# Changes to a minibinder against a PIN family toxin

The target was a PIN family toxin component of a toxin-antitoxin system from Pseudomonadota.

Target sequence: MMPEAARVVLDTNVLLSLFVFADSRYAKLRERLAAGELIALTDERCLGEFRRVLAYPMFSLADAAQRSAYDAYAALAGIVPAAAEPLALPQCRDPDDQKFLEVARDGNADWLVTSDKALLKLARRRKLAHLFAIITPERALEIQGGFRPPRAEKPGCAARSASVASA

Starting binder: MDKREKKRRNRRMMRIARKLLRDLREDMEYYLRQYRKYAKQDPEKAREAMEEYLKFKILYDPVYEALRKLKKQ

The predicted pose of the binder on its target:
């Protein structure tokens, strides 16, 4: 019996490394996403940013390459609806990063995967206690490459999301 | 799109590009270290490491130059 797949949110730079630049150091992370051993979570705002970034002239990607990268990610990611009464989150230094925290909270993610130092600093905040971890792609590979510990059940989120909808 | 929204999206693009350059530089440094590690004892591994280094350098240099030009604006 397979252990439960980790639920992850990936920031835009991680997506570029996985789906556009084919960073060989993270090939196993992409393989586990494709195999369903990690479950990627996103929403329309995060997907929209990825599409806009793929089109940046400095990357010089042909239209077909842009569509291929976008379609590959969109096909495997689950869409997270916004919570009606969301739990409080710390504020990101860059407001454009806030959506990743929101998707992770609302989608019951285990991890937000990022190399962004400002986001990684938030991992220590009490508002994130019992919600999700913020880790680097390298750390995510270490967990996947070794024994994956059983995920502790998140207190309250699943049960309370049902109570918000019942109101 | 109004001027404030265009300015905000431009700043976001610059931030994403700077983070990408950092990631690519770390890849280049990693493979350069692998090349040096194996240069005398395993020439095949050294050649493979240099090929990876050059792959990431090819990606790095155009993004670096484009970002540099945008800073001059």
């Amino acid at each position: 019996m397979m252990p439960e797949a980790a639920r992850v949110v990936l920031d835009t730079n991680v997506l570029l490394s996985l789906f556009v630049f084919a960073d060989s150091r993270y090939a196993k992370l992409r393989e586990r996403l494709a195999a369903g051993e990690l479950i990627a979570l996103t929403d329309e705002r995060c997907l929209g940013e990825f599409r806009r970034v793929l089109a940046y002239p400095m990357f010089s990607l042909a239209d077909a390459a842009q569509r291929s990268a976008y379609d590959a990610y969109a096909a495997l990611a689950g869409i997270v609806p916004a919570a009606a009464e969301p739990l409080a989150l710390p504020q990101c230094r860059d407001p454009d990063d806030q959506k990743f925290l929101e998707v992770a909270r609302d989608g019951n993610a285990d991890w937000l995967v990022t190399s962004d130092k400002a986001l990684l600093k938030l991992a220590r905040r009490r508002k994130l206690a019992h919600l999700f971890a913020i880790i680097t792609p390298e750390r995510a590979l270490e967990i996947q490459g070794g024994f994956r510990p059983p995920r502790a059940e998140k207190p309250g989120c699943a049960a309370r999301s049902a109570s918000v909808a019942s109101a | 799109m109004d001027k404030r929204e265009k300015k905000r999206r431009n700043r976001r693009m610059m931030r994403i590009a700077r983070k990408l350059l950092r990631d690519l530089r770390e890849d280049m440094e990693y493979y350069l270290r692998q090349y040096r590690k194996y240069a005398k004892q395993d020439p095949e591994k050294a050649r493979e490491a240099m090929e990876e280094y050059l792959k990431f350098k090819i990606l790095y240099d155009p993004v670096y130059e484009a970002l540099r030009k945008l800073k001059k604006q």

All structures were modelled, and every statement about binding rests on a computed assessment of the interface rather than a measurement.

## I16W/R22W/L59M

In the starting binder, Ile16 packed against target Glu49 and Val53 and made a backbone hydrogen bond to Asn13. Binder Leu59 touched target Phe21, while Arg22 had no stable partner. The mutant was predicted to be severely damaging. It could not be placed reliably on the target, so no contacts were available to explain the loss.

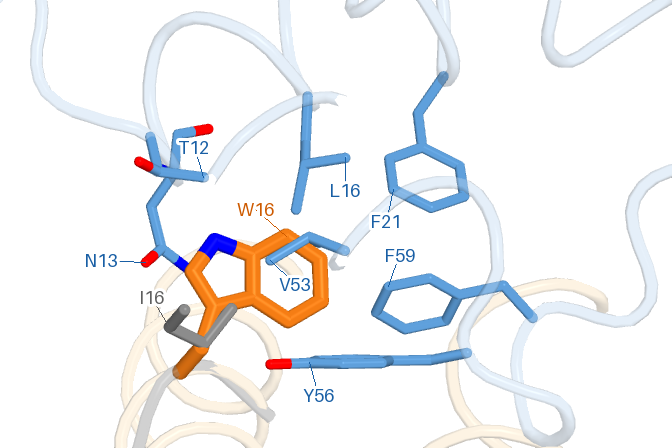
I16W, overlaid on the earlier pose near target Asn13, Val53 and Tyr56, with the old side chain gray, the new one orange and target residues blue. In every panel, a dashed line is a polar contact in that particular model; the description keeps to bonds found in a majority of the models.

## A17Q/K55R

Binder Ala17 rested on target Met58, and Lys55 grazed target Ala22 and Ser24. Computed binding went down. Gln17 still touched Met58 and Arg55 hydrogen-bonded to the backbone of target Phe21 and Ala22, but binder Val63 lost target Phe59. The added polar bonds may not have repaid the lost hydrophobic packing.

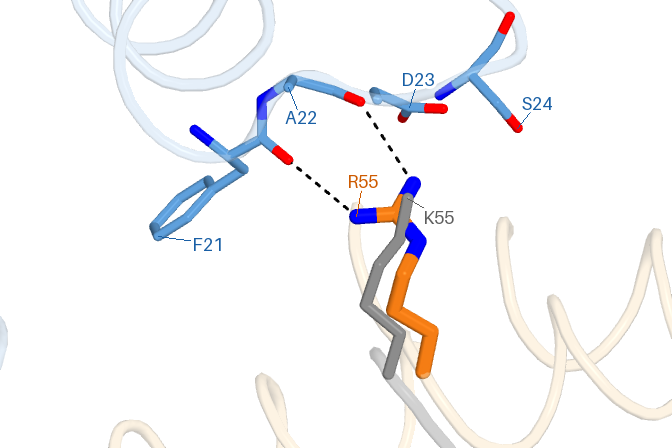
K55R beside target Phe21, Ala22 and Ser24.

## I16W/L59W

Tryptophans replaced binder Ile16, which lay against target Glu49 and Val53, and Leu59, which lay against target Phe21. This mutant was expected to reduce affinity. Trp16 reached target Asn13, Leu16, Val53, Tyr56 and Phe59, and Trp59 met target Val20, Phe21, Phe59 and Leu61. However, the binder shifted, and its Arg8 lost a salt bridge to target Asp96. The large rings probably fitted only by displacing the helices.

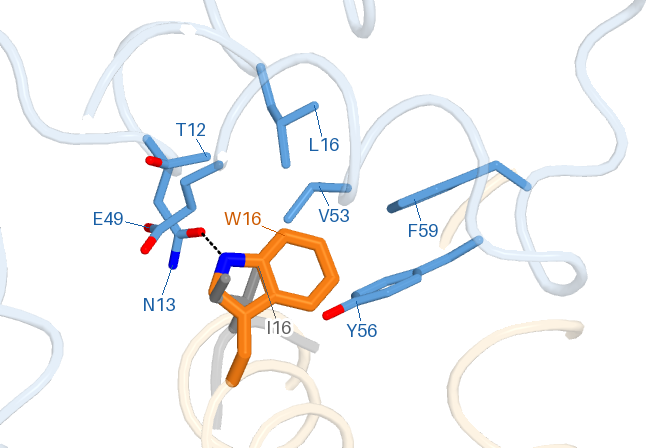
I16W among target Asn13, Leu16, Val53, Tyr56 and Phe59.

## M13E/L70N

Binder Met13 packed on target Tyr56, and Leu70 brushed target Met58. The two changes together were predicted to be damaging. Glu13 touched both Tyr56 and Met58, while Asn70 made no lasting contact. A carboxylate is costly to strip of water, and may have suited this largely nonpolar patch poorly.

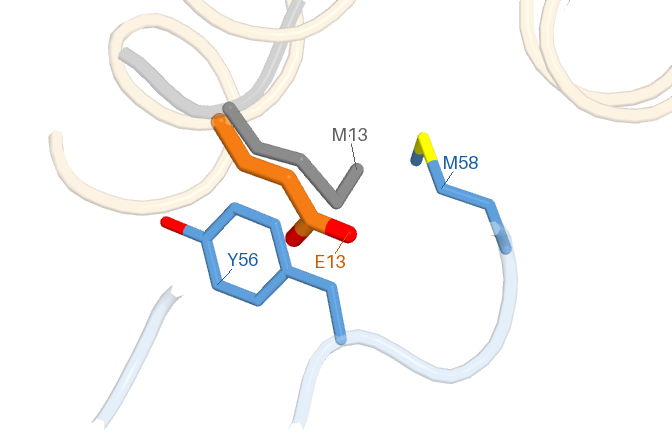
M13E next to target Tyr56 and Met58.

## K19P/A66I

Binder Lys19 lay against target Asn13 and formed a salt bridge with Asp116; binder Ala66 touched target Met58. Computed binding fell sharply. Pro19 lost the salt bridge, Ile66 stayed on Met58, and the pose moved, separating binder Tyr30 from target Arg25 and breaking the bond from Tyr31 to target Ser24. Proline lacks a backbone amide hydrogen and may have distorted the first helix, though the bulkier residue at 66 could also have contributed.

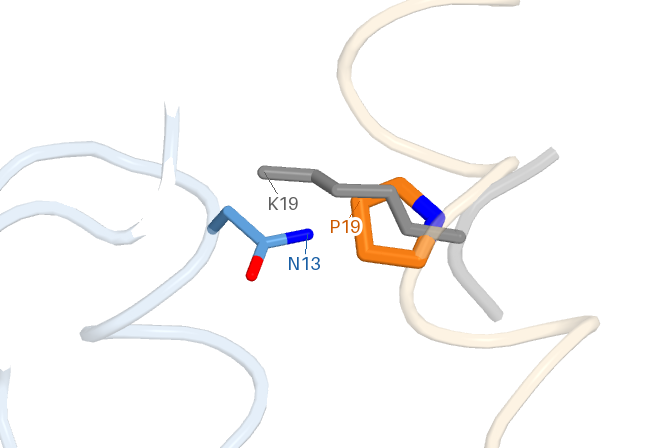
K19P near target Asn13, with the old binder overlaid on the new pose.

## M13Q/L24F

Binder Met13 contacted target Tyr56, whereas Leu24 had no consistent partner. The mutant was predicted to be strongly advantageous and became the running best, so both changes were carried forward. Gln13 spanned target Tyr56 and Met58, Phe24 packed on target Phe21, and binder Leu20 gained target Asn13 and Leu16, although Arg8 lost its salt bridge. Glutamine offered the reach of glutamate without the charge, and the new ring probably extended the hydrophobic interface. Neither change was tested alone.

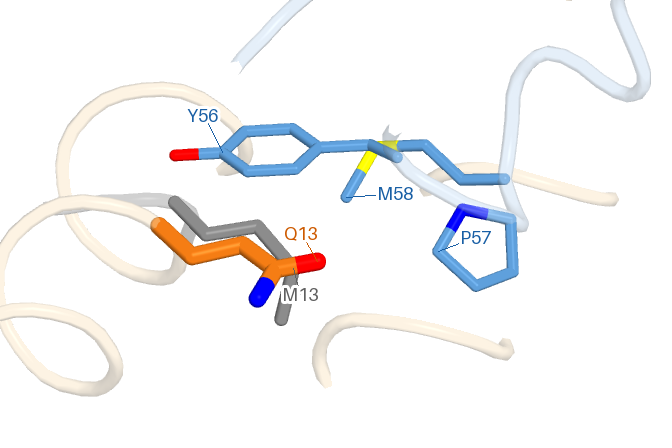
M13Q beside target Tyr56, Pro57 and Met58.

## Y30A/L59F

In the running best, binder Tyr30 packed on target Arg25 and Leu59 on target Phe21. These changes were expected to reduce affinity. Phe59 of the binder reached target Phe21 and Phe59, but Ala30 touched nothing, and neighboring Tyr31 lost hydrogen bonds to target Asp23 and the Arg25 backbone. Aromatic rings pair well with arginine, and removing one may have loosened the hold on this target loop.

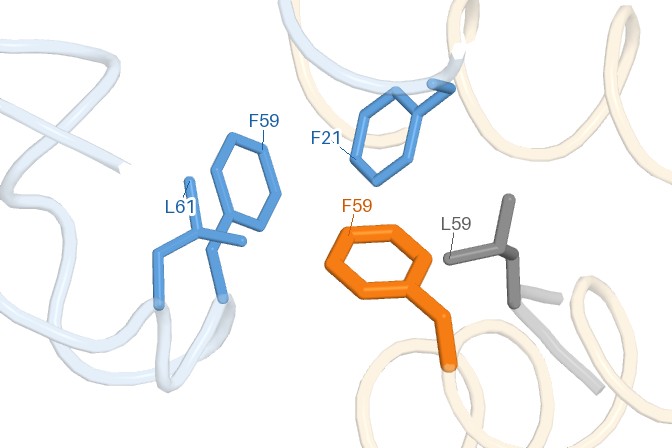
L59F near target Phe21, Phe59 and Leu61.

## L20V/Y30F/A46G

Binder Leu20 touched target Asn13, Leu16, Phe21 and Phe59. Binder Tyr30 lay on target Arg25, and Ala46 made no regular contact. The mutant was predicted to be tolerated, with no clear gain, and was not retained. Val20 kept only the two phenylalanines, while Phe30 still packed on Arg25. The ring at 30 therefore seemed to matter more than its hydroxyl.

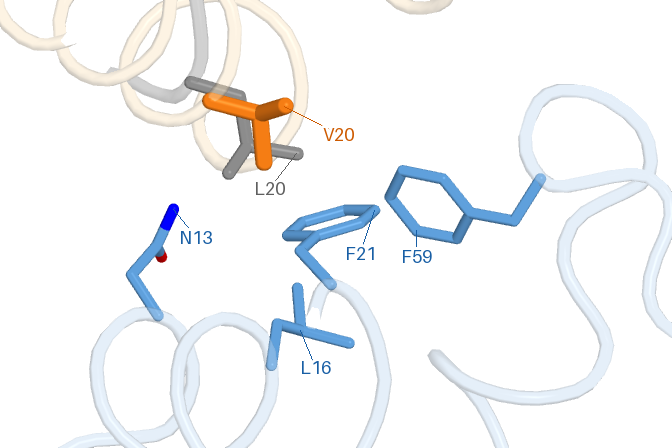
L20V among target Asn13, Leu16, Phe21 and Phe59.

## R12M/I16Q

Binder Arg12 formed salt bridges with target Glu49, Asp94 and Asp97 and packed on Asp96, close to the like-charged Lys99. Binder Ile16 touched target Tyr56. A large drop in computed binding followed. Met12 merely skimmed Tyr56 and Asp96, while Gln16 hydrogen-bonded to target Asn13 and touched Val53 and Tyr56. Likely costs were the loss of charge at the acidic cluster and a polar amide against nonpolar side chains.

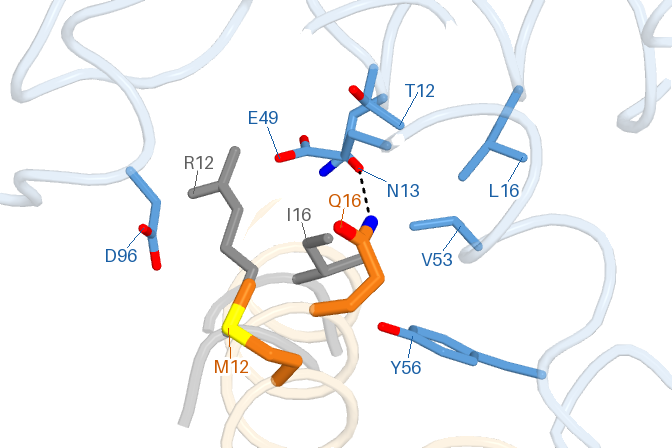
R12M and I16Q near target Asn13, Glu49, Val53, Tyr56 and Asp96.

## Q13D/K55N

Binder Gln13 lay across target Tyr56 and Met58, and Lys55 hydrogen-bonded to the backbone of target Phe21 and Ala22. The pair was predicted to be highly damaging. Asp13 gained a salt bridge to target Arg52 and a hydrogen bond to Tyr56 but no longer reached Met58. Asn55 lost its contacts, and binder Tyr31 and Glu52 lost backbone bonds to the same target loop. Both replacements were probably too short to preserve the fit.

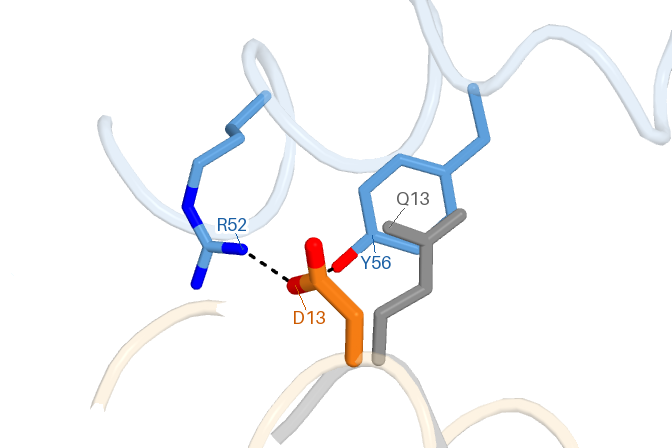
Q13D near target Arg52 and Tyr56, with the old binder overlaid on the new pose.

## R12Y/Y30S/A66Y

Binder Arg12 engaged target Glu49, Asp94 and Asp97, Tyr30 covered target Arg25, and Ala66 touched target Met58. The mutant was expected to reduce affinity greatly. Tyr12 bonded only to target Asp96, Ser30 lost Arg25, and Tyr66 packed on target Pro57 and Met58. The interface had been weakened at both the acidic cluster and the loop, which probably outweighed any added packing.

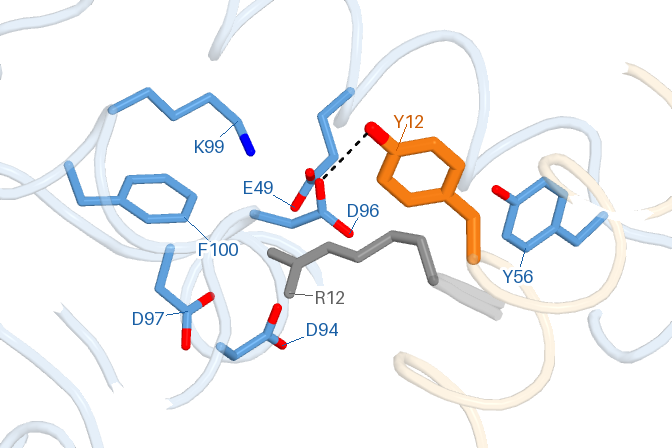
R12Y among target Glu49, Asp94, Asp96 and Asp97.

## R15Y/R22E/V63Y

Binder Arg15 formed salt bridges with target Asp94, Asp97 and Asp116. Binder Arg22 grazed target Lys117, and Val63 packed on target Met58. Computed binding stayed about level, and the running best stood. Tyr15 hydrogen-bonded to Asp116, Glu22 had no partner, and Tyr63 packed on target Phe21, Met58 and Phe59, also bonding to the Phe59 backbone. These gains and a restored bridge from binder Arg8 to target Asp96 may have offset the lost salt bridges.

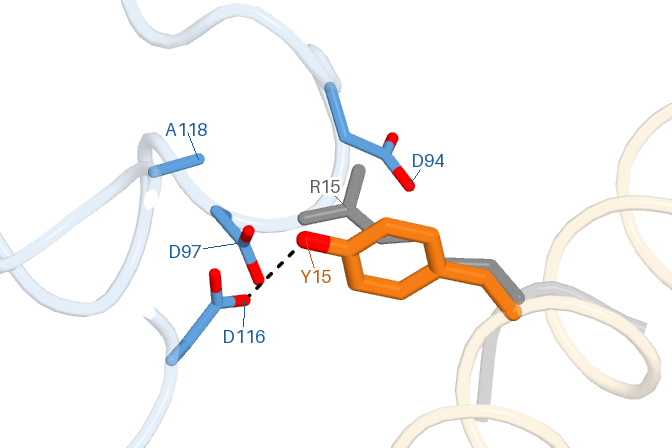
R15Y near target Asp94, Asp97 and Asp116.

## L20V/D27A/E52R

Binder Leu20 contacted target Asn13, Leu16, Phe21 and Phe59. Binder Asp27 paired with target Arg25 and Glu52 bonded to the target Ser24 backbone, but both acids sat near target Asp23. The mutant was expected to enhance affinity, and all three changes entered the running best. Val20 kept the two phenylalanines, Ala27 barely reached the loop, and binder Arg52 packed on Ser24. Since L20V had already appeared in a neutral mutant, relief of repulsion from target Asp23 was the likelier reason, though it was not isolated.

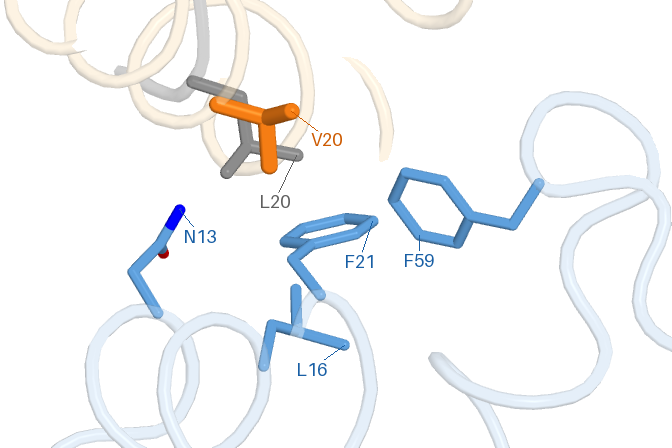
L20V with target Asn13, Leu16, Phe21 and Phe59.

## R15Q/D23L/E26P

In the new running best, binder Arg15 formed a salt bridge with target Asp94. Binder Asp23, although near target Asp23, bonded to target Ser17 and paired with Arg25, which binder Glu26 brushed. Computed binding went down steeply. Gln15 scarcely touched Asp94, Leu23 made a backbone bond to Arg25 and packed on target Tyr26, and Pro26 made no contact. Binder Tyr30 also lost Arg25. Broken salt bridges and a proline within the helix were both plausible causes.

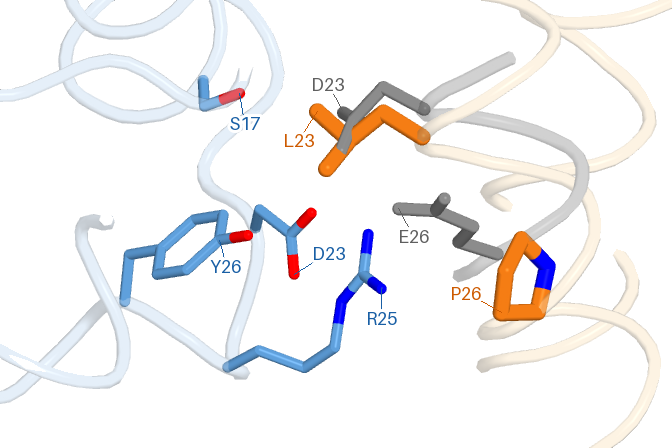
D23L and E26P near target Ser17, Asp23, Arg25 and Tyr26.

## R12N/I16M/E26S

Binder Arg12 bridged target Glu49, Asp94 and Asp97, Ile16 packed on target Thr12, Val53 and Tyr56, and Glu26 grazed target Arg25. The changes were predicted to be tolerated but gave no clear advantage and were not kept. Asn12 lost the salt bridges, yet binder Arg15 gained bridges to Glu49 and Asp97. Met16 added target Phe59 to its packing, and Ser26 hydrogen-bonded to Arg25. Arg15 apparently stood in for Arg12, suggesting that the cluster needed positive charge but could take it from either position.

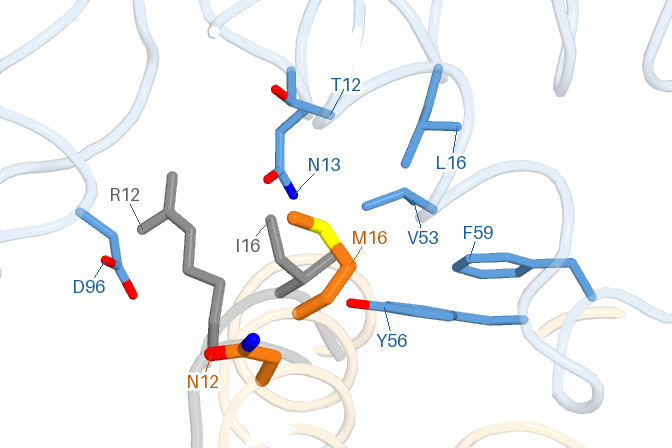
I16M and R12N near target Thr12, Val53, Tyr56, Phe59 and Asp96.

## D23Y/P62I

Binder Asp23 bonded to target Ser17 and Arg25, and Pro62 lightly touched target Met58. This mutant was predicted to be damaging. Tyr23 packed on target Ser17 and Phe21 and hydrogen-bonded to target Asp23, while Ile62 remained marginal. The salt bridge to Arg25 was gone, as were those from binder Arg12 to target Asp94 and Asp97, and the new packing probably could not compensate.

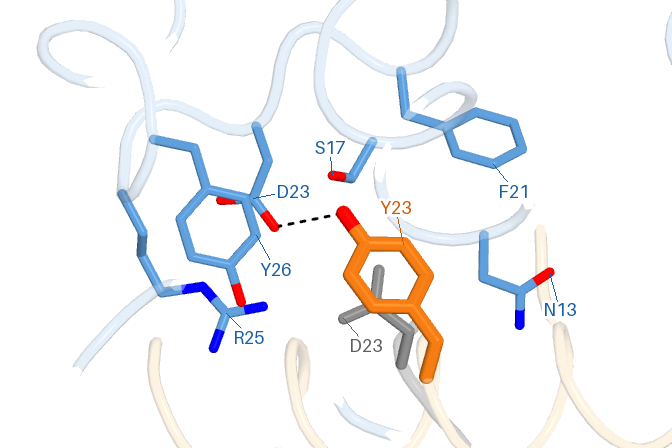
D23Y among target Ser17, Phe21, Asp23 and Arg25.

## Final design

The best design overall carried M13Q/L20V/L24F/D27A/E52R. Its computed binding was far above that of the starting binder, and its interface was modelled with confidence.

Final binder: MDKREKKRRNRRQMRIARKVLRDFREAMEYYLRQYRKYAKQDPEKAREAMERYLKFKILYDPVYEALRKLKKQ

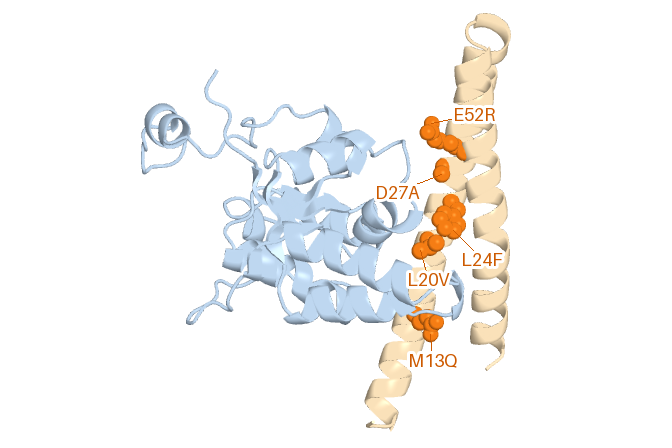
The whole final complex, with the target pale blue, the binder pale orange and side chains that differ from the start as orange spheres.

## What the predictions favored

At the target's acidic cluster of Glu49, Asp94, Asp96, Asp97 and Asp116, the predictions favored long, positive side chains at binder positions 8, 12, 15 and 19. Losing Arg12 or Arg15 was tolerated only alongside compensating contacts.

Against target Val53, Tyr56, Met58, Phe21 and Phe59, they favored isoleucine or methionine at binder position 16, valine or leucine at 20, phenylalanine at 24, neutral glutamine at 13 and alanine at 17 and 66. Position 63 accepted valine or tyrosine.

Along the target loop from Ala22 to Arg25, they favored aspartate at binder position 23, aromatic rings at 30 and 31, and lysine at 55, without acids at 27 and 52 near target Asp23.

Mutants fared poorly in the predictions when they had proline in the first helix, an acid at 13, tryptophan or glutamine at 16, or larger side chains at 59 or 66. Because changes always came in groups, these single-position preferences remained inferences.